Biochemist: What are we starting from, and how does it sit?

Structural biologist: A nanobody against the UPF0102 protein DHH42_05930 from Eubacteriales. Structures and binding effects alike are computed from modelled interfaces, not measured.

Biochemist: Here are the sequences, numbered sequentially along each chain.

Target: MRAEGIRGESLAEGYLKSKGYKIIGRNEKLMGIEVDLIATAPDGDVCFIEVKSRTTYSYGYALEAVTPAKIARYKRFINLYTQIHRLYDKTLRIDVIAVSGDDVEHIENVGG

Starting nanobody: DVQLVESGGGVVQPGGSLRLSCVASGYIDSFKIIGWYRQAPGKEREKVAHILSTGSTGYADSAKGRFTISRDESKNTVYLQMNSLRPEDTAAYYCRAADRYRLRSYWGQGTLVTVSS

A model of the two together, with the target as the first chain:
Amino acid sequence: MRAEGIRGESLAEGYLKSKGYKIIGRNEKLMGIEVDLIATAPDGDVCFIEVKSRTTYSYGYALEAVTPAKIARYKRFINLYTQIHRLYDKTLRIDVIAVSGDDVEHIENVGG
Amino acid sequence: DVQLVESGGGVVQPGGSLRLSCVASGYIDSFKIIGWYRQAPGKEREKVAHILSTGSTGYADSAKGRFTISRDESKNTVYLQMNSLRPEDTAAYYCRAADRYRLRSYWGQGTLVTVSS
């Protein structure tokens, strides 16, 4: 499980870099809330990324990857993070990267 | 829902000027950030300019000195004045407005700018 989580985050990071993202944070913690990856998209958006490893699947992951409670925690993190890092001129996103084996699926803007 | 409608695109010669307009269906002062983006064929979409609710503006390096973003709240419109246009500025130009929390944003349909002799 722990080795699979580390591998999942490494695959997610490699995928993002291949798409022109710049990683600016890993496993960042604020107020007891942890965000797996933070990256700048090619268009300048700052993305707060949840990495999920799955052993099967695909059908339910988009619906269940982003609970209202998870979104609420991410929003509290983002509010503080953007103040600390002075990101007042950036548009923001919450994304999910689902990793299954070697397959990566990037679901953009789940917090809408 | 918010709708954004761009206009002002067209064909111009190098060195020419165009003014793009983005008209919003809601009040533009309710948005934290309004920006212009462009996407040339075969390239990733890039930010060109933005204007914050405070009035502060920012520009991509490729636009500095040539493009000016502004807003007119009485017309609920954001403008991009583009001067000294170059063939490299050829792209579809999109208006984007992001809400107070910058997590929800809306895109226009785009307006095409072609710079060619």

Structural biologist: The binder's I33, K47, H50 and L52 gather around the target's D89 loop. In CDR3, R96 forms a salt bridge with target D45, R102 hydrogen-bonds to the backbone of L87, K90 and L92, and L103 and R104 lie alongside. This design is our first template, the best so far, which each variant is built on and compared with.

Biochemist: Take L103F/S105M in CDR3. L103 rests against target K75, L92 and R93, while S105 has no lasting contact. Does this compromise recognition?

Structural biologist: Yes, predicted recognition falls sharply, with no reliable pose. Two larger side chains might crowd the loop, but neither can be singled out.

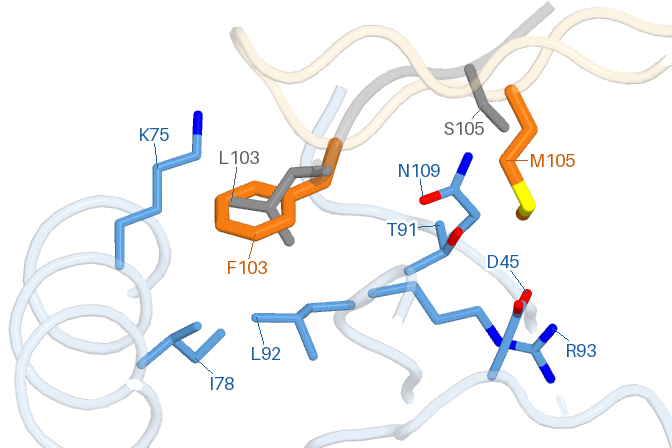
L103F/S105M near target K75, T91 and L92, with old side chains gray, new ones orange and target residues blue. The close-ups each come from a single predicted structure, whose polar contacts are dashed; the text follows the consensus of the predictions, so the two can differ.

Biochemist: Suppose I order L52F/L103V. L52, in CDR2, leans on target D89, and L103 on K75, L92 and R93. Better or worse?

Structural biologist: Much worse, by prediction, and the binder has no clear placement. Valine may fall short of L92, or the ring may fit poorly beside D89.

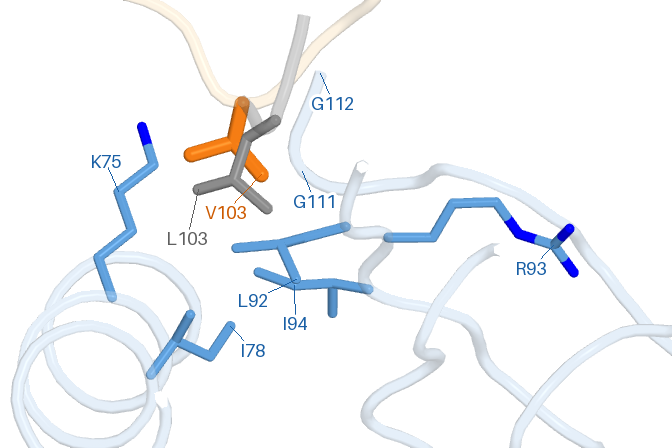
L103V overlaid on the template's pose, near target K75, L92 and R93.

Biochemist: R96H/L103I changes that same leucine and the arginine that pairs with target D45 and hydrogen-bonds to T91. Does it bind less well?

Structural biologist: Yes, far less well in the prediction, with no trustworthy pose. Histidine is shorter and mostly neutral, so it probably cannot keep the salt bridge. Isoleucine's different branching could also matter.

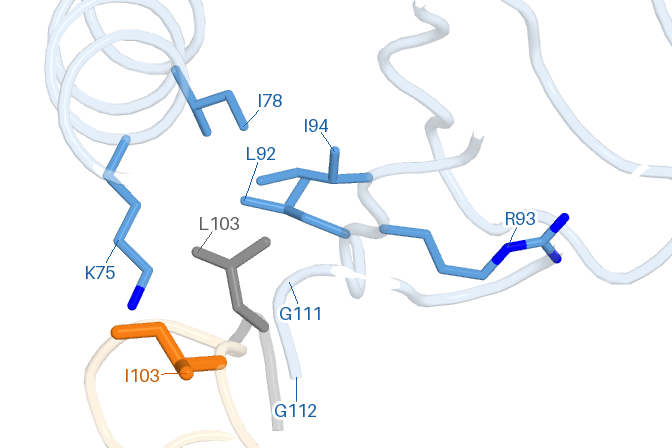
L103I overlaid on the template's pose, near target K75, I78 and L92.

Biochemist: L52N/R104H alters the binder's contacts with target D89 and G112, respectively. Does recognition suffer?

Structural biologist: Yes, it is predicted to suffer badly, and no convincing pose emerges. Asparagine offers less nonpolar surface than leucine, though histidine may share the blame.

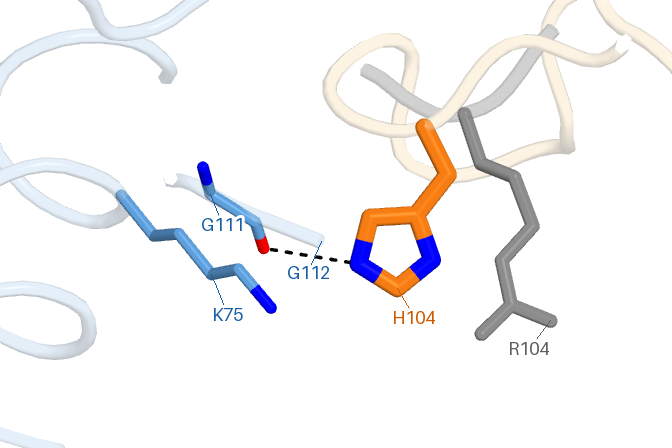
R104H near target K75, G111 and G112.

Biochemist: Would R96L/A98P be a better or worse order? R96 holds target D45 and T91, and A98 grazes T91.

Structural biologist: Far worse; computed binding drops and the pose is uncertain. Leucine cannot pair with a carboxylate, and proline may distort CDR3.

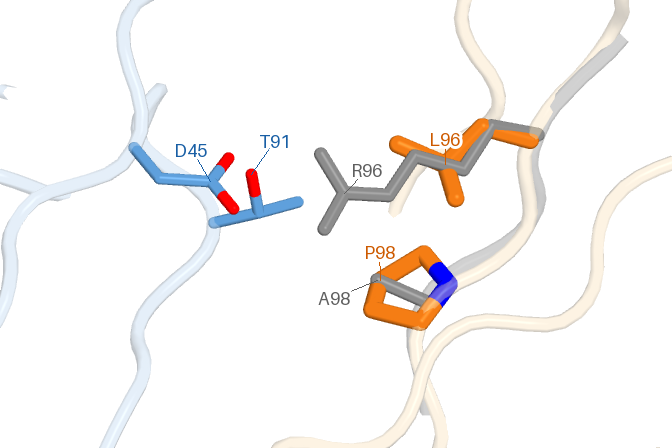
R96L/A98P overlaid on the template's pose, near target D45 and T91.

Biochemist: In CDR1, I33 lies against target D89 and K90, while I34 makes no consistent contact. Does I33S/I34M bind less well?

Structural biologist: Yes, predicted binding is much weaker, without a dependable pose. Serine likely gives up nonpolar packing, and methionine could shift the loop from within.

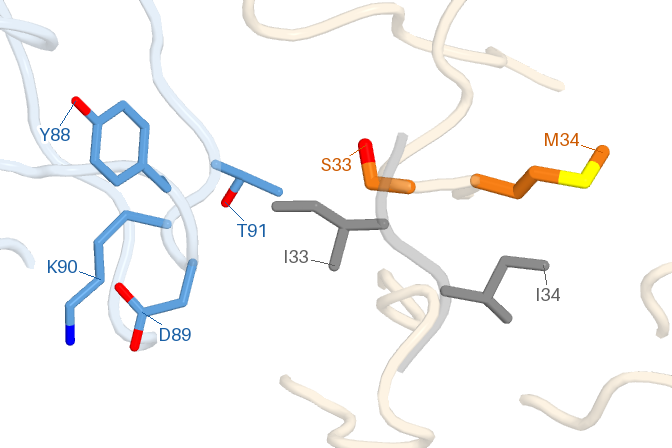
I33S/I34M near target D89 and K90.

Biochemist: What of Y101M/R104N in CDR3? Y101 brushes target L92, and R104 meets G112. Is recognition compromised?

Structural biologist: No, predicted recognition is about the same, and the template stays. M101 skims target K75 and L92, and N104 still meets G112. That contact apparently doesn't require arginine's charge.

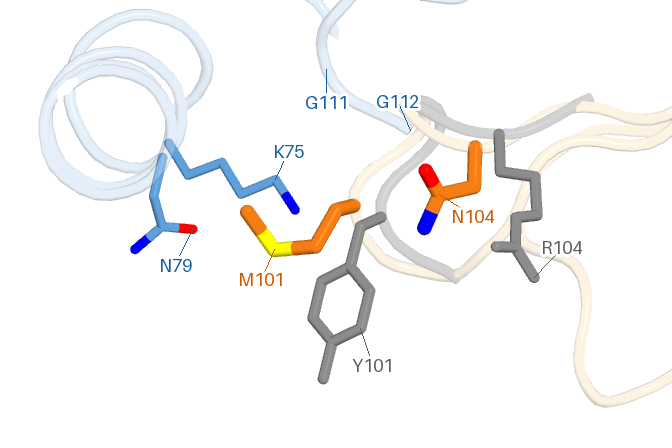
Y101M/R104N near target K75 and G112.

Biochemist: I'm weighing L52V/A98G, which trims the residues against target D89 and, lightly, T91. Better or worse?

Structural biologist: Far worse, as modelled, with no settled pose. Valine has less reach, and glycine may loosen CDR3.

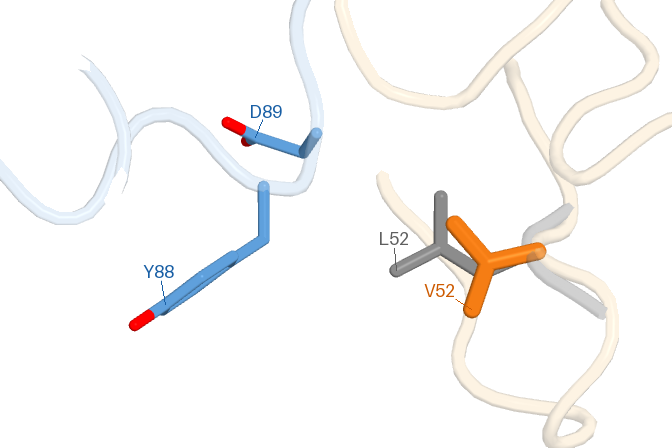
L52V overlaid on the template's pose, near target Y88 and D89.

Biochemist: F31D/L103F pairs a CDR1 position lacking stable contact with the leucine on target K75, L92 and R93. Does it bind less well?

Structural biologist: No, it is predicted to bind better and becomes the template. F103 keeps those neighbors and adds target I78 and G111, suggesting the ring covers more of this partly nonpolar patch. The binder's A98 settles onto T91, and R100 engages Y88 and the L87 backbone. Meanwhile R102 loses its hydrogen bonds to K90 and L92, and R96 its bond to T91.

Biochemist: So which edit is responsible?

Structural biologist: We can't tell. D31 makes no steady contact, but L103F fared badly alongside S105M, so context matters.

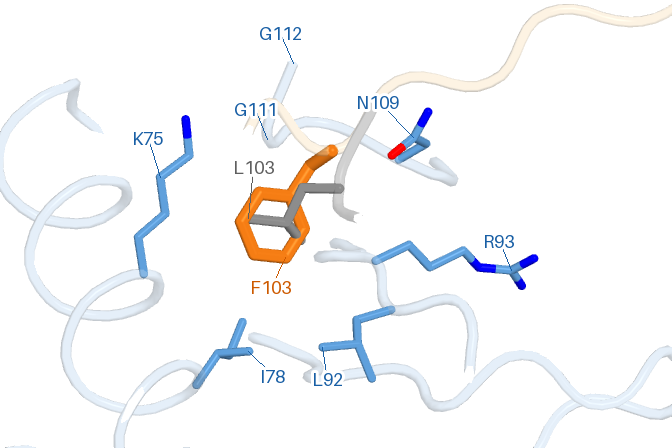
L103F near target K75, I78, L92 and G111.

Biochemist: On this template, D99 has no regular target contact, and S105 just reaches target T91 and N109. Does D99L/S105M, both in CDR3, compromise recognition?

Structural biologist: No, predicted recognition improves, and both edits carry forward. M105 lies against target T91, R93 and N109, and R96 regains its hydrogen bond to T91, although F103 leaves G111. L99 stays off the target. Flexible methionine plausibly fills space that serine left open. Since F103 and M105 failed together earlier, D31 or L99 may help accommodate them.

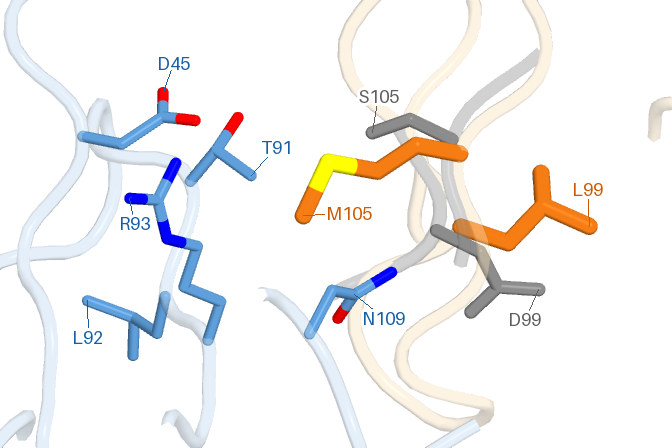
D99L/S105M near target T91, R93 and N109.

Biochemist: Consider ordering K32W/Y101D, in CDR1 and CDR3. Neither old residue now contacts the target consistently. Better or worse?

Structural biologist: Better; predicted binding improves, making this the template. Neither new residue makes a steady contact either, though F103 returns to target G111. The effect may be indirect, as the contacts explain little.

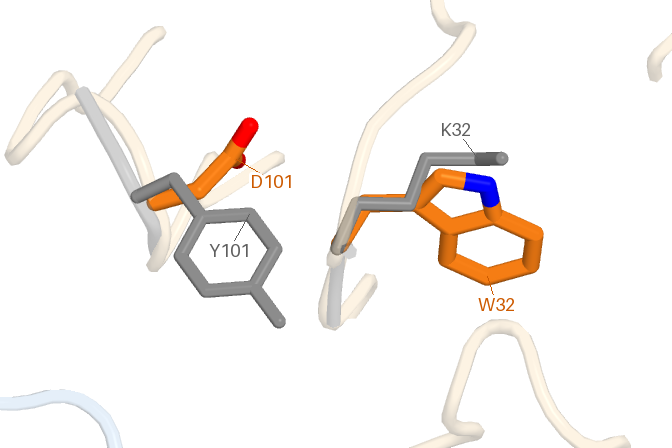
K32W/Y101D, with no target residue close enough to be drawn.

Biochemist: R100 now hydrogen-bonds to the backbone of target L87 and K90 and rests on Y88, while M105 covers T91 and R93. Does R100F/M105W bind less well?

Structural biologist: Yes, far less well by prediction, with no credible pose. A phenylalanine side chain cannot donate those hydrogen bonds, and tryptophan may be too bulky.

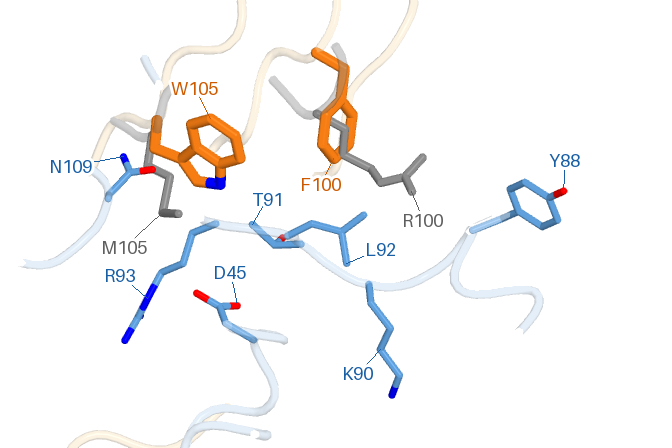
R100F/M105W overlaid on the template's pose, near target Y88, K90, T91 and R93.

Biochemist: For L52F/F103R, L52 still meets target D89, and F103 touches K75, I78, L92 and G111. Is recognition compromised?

Structural biologist: Yes, severely in the model, which cannot place the binder reliably. Arginine would bring positive charge near target K75 and R93, but L52F was also in an earlier unsuccessful pair.

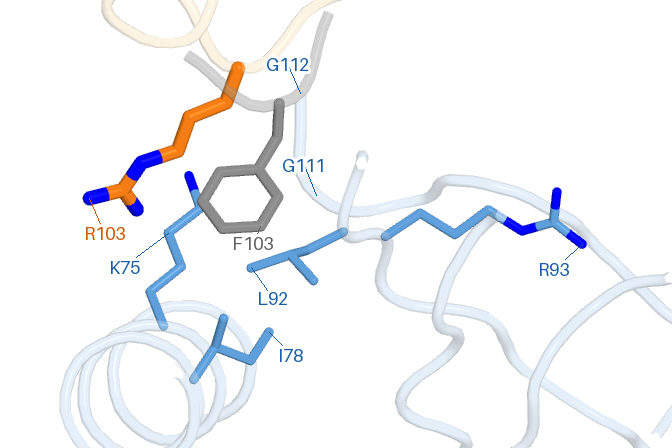
F103R overlaid on the template's pose, near target K75, L92 and R93.

Biochemist: Should I expect better or worse from I33S/F103Y? I33 rests on target K90, and F103 on the patch around I78 and L92.

Structural biologist: Much worse predicted binding, and no firm pose. Tyrosine's hydroxyl may be awkward to bury, yet I33S could account for the drop by itself.

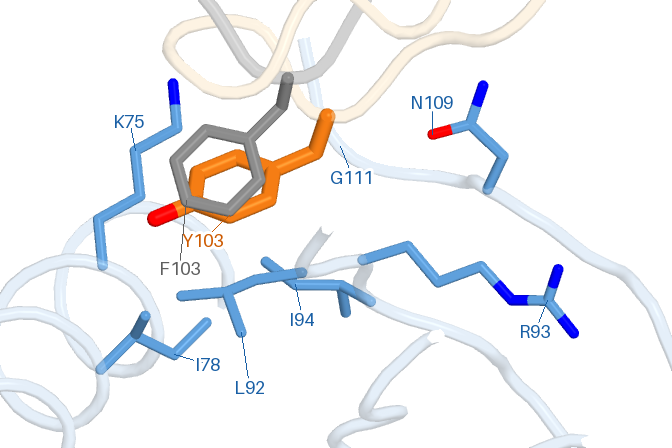
F103Y near target K75, I78 and L92.

Biochemist: R102 now only grazes target G112, while R104 sits against it. Does R102F/R104N bind less well?

Structural biologist: Yes, computed binding is far weaker and the placement unclear. R104N was tolerated earlier, which points toward R102F, though on a different template. R102's slight contact doesn't explain so large a loss.

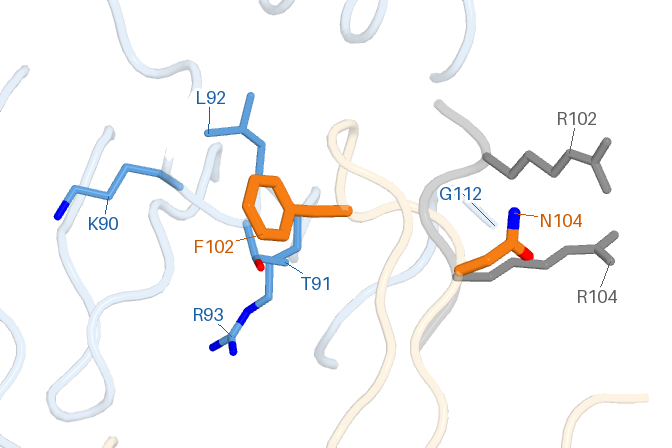
R102F/R104N overlaid on the template's pose, near target L92 and G112.

Biochemist: L52Y/R96K changes the leucine on target D89 and the arginine on D45 and T91. Does recognition suffer?

Structural biologist: Yes, greatly in the prediction, with no reliable pose. Lysine keeps the charge but may not span both partners as arginine's forked tip can. Tyrosine could also crowd D89.

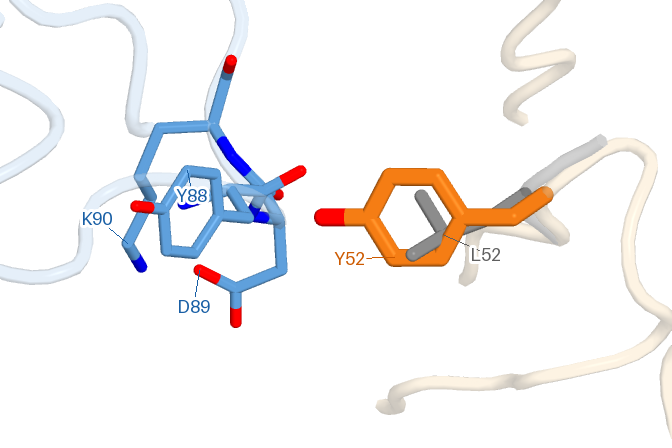
L52Y overlaid on the template's pose, near target Y88, D89 and K90.

Biochemist: And ordering R96A/F103L, which changes the partner of target D45 and T91 and the ring on I78 and L92? Better or worse?

Structural biologist: Far worse, as computed, with the pose unresolved. Leucine served at 103 in the starting design, so losing the salt bridge is the likelier cause.

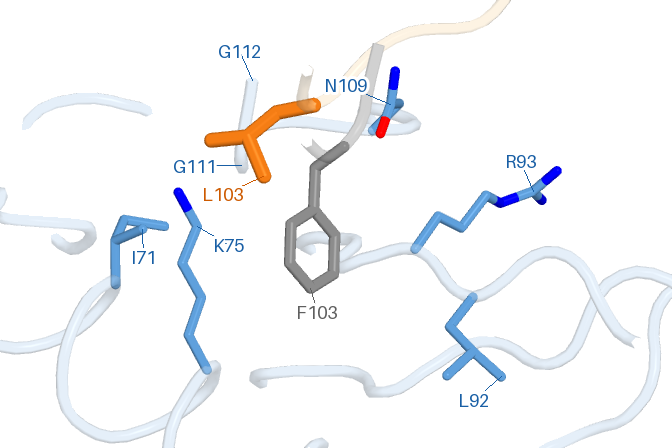
F103L overlaid on the template's pose, near target K75, L92 and G111.

Biochemist: Which design comes out best overall?

Structural biologist: The one carrying F31D/K32W/D99L/Y101D/L103F/S105M. Its predicted binding is far better than the start's, with moderate confidence in the interface.

Final nanobody: DVQLVESGGGVVQPGGSLRLSCVASGYIDSDWIIGWYRQAPGKEREKVAHILSTGSTGYADSAKGRFTISRDESKNTVYLQMNSLRPEDTAAYYCRAALRDRFRMYWGQGTLVTVSS

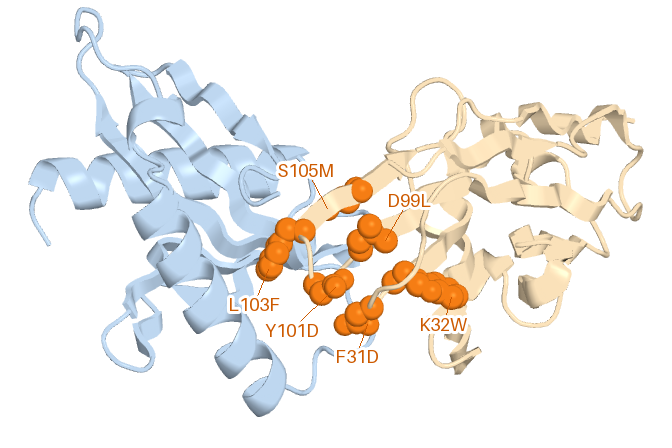
The final complex, with the target pale blue, the binder pale orange and side chains that differ from the start as orange spheres.

Biochemist: So what does this target want from a binder?

Structural biologist: The predictions favor an interface carried mainly by CDR3. That means arginine at 96 for target D45 and T91, and arginine at 100 for Y88 and the backbone of L87 and K90. They favor phenylalanine at 103 against target K75, I78 and L92, flexible methionine at 105 over T91 and R93, and small A98 beside T91. The binder's I33 and L52 add aliphatic packing on target K90 and D89, and framework Y37 meets D43. D31, W32, L99 and D101 accompanied gains without steady contacts of their own.

Biochemist: And what should I avoid?

Structural biologist: The predictions argue against replacing R96, even with lysine, or disturbing I33 and L52. They also disfavor charged, polar or beta-branched residues at 103, and aromatic rings at 100, 102 and 105. Every variant changed a pair of residues, so these cautions are inferences about combinations, and an edit that fails in one setting may suit another.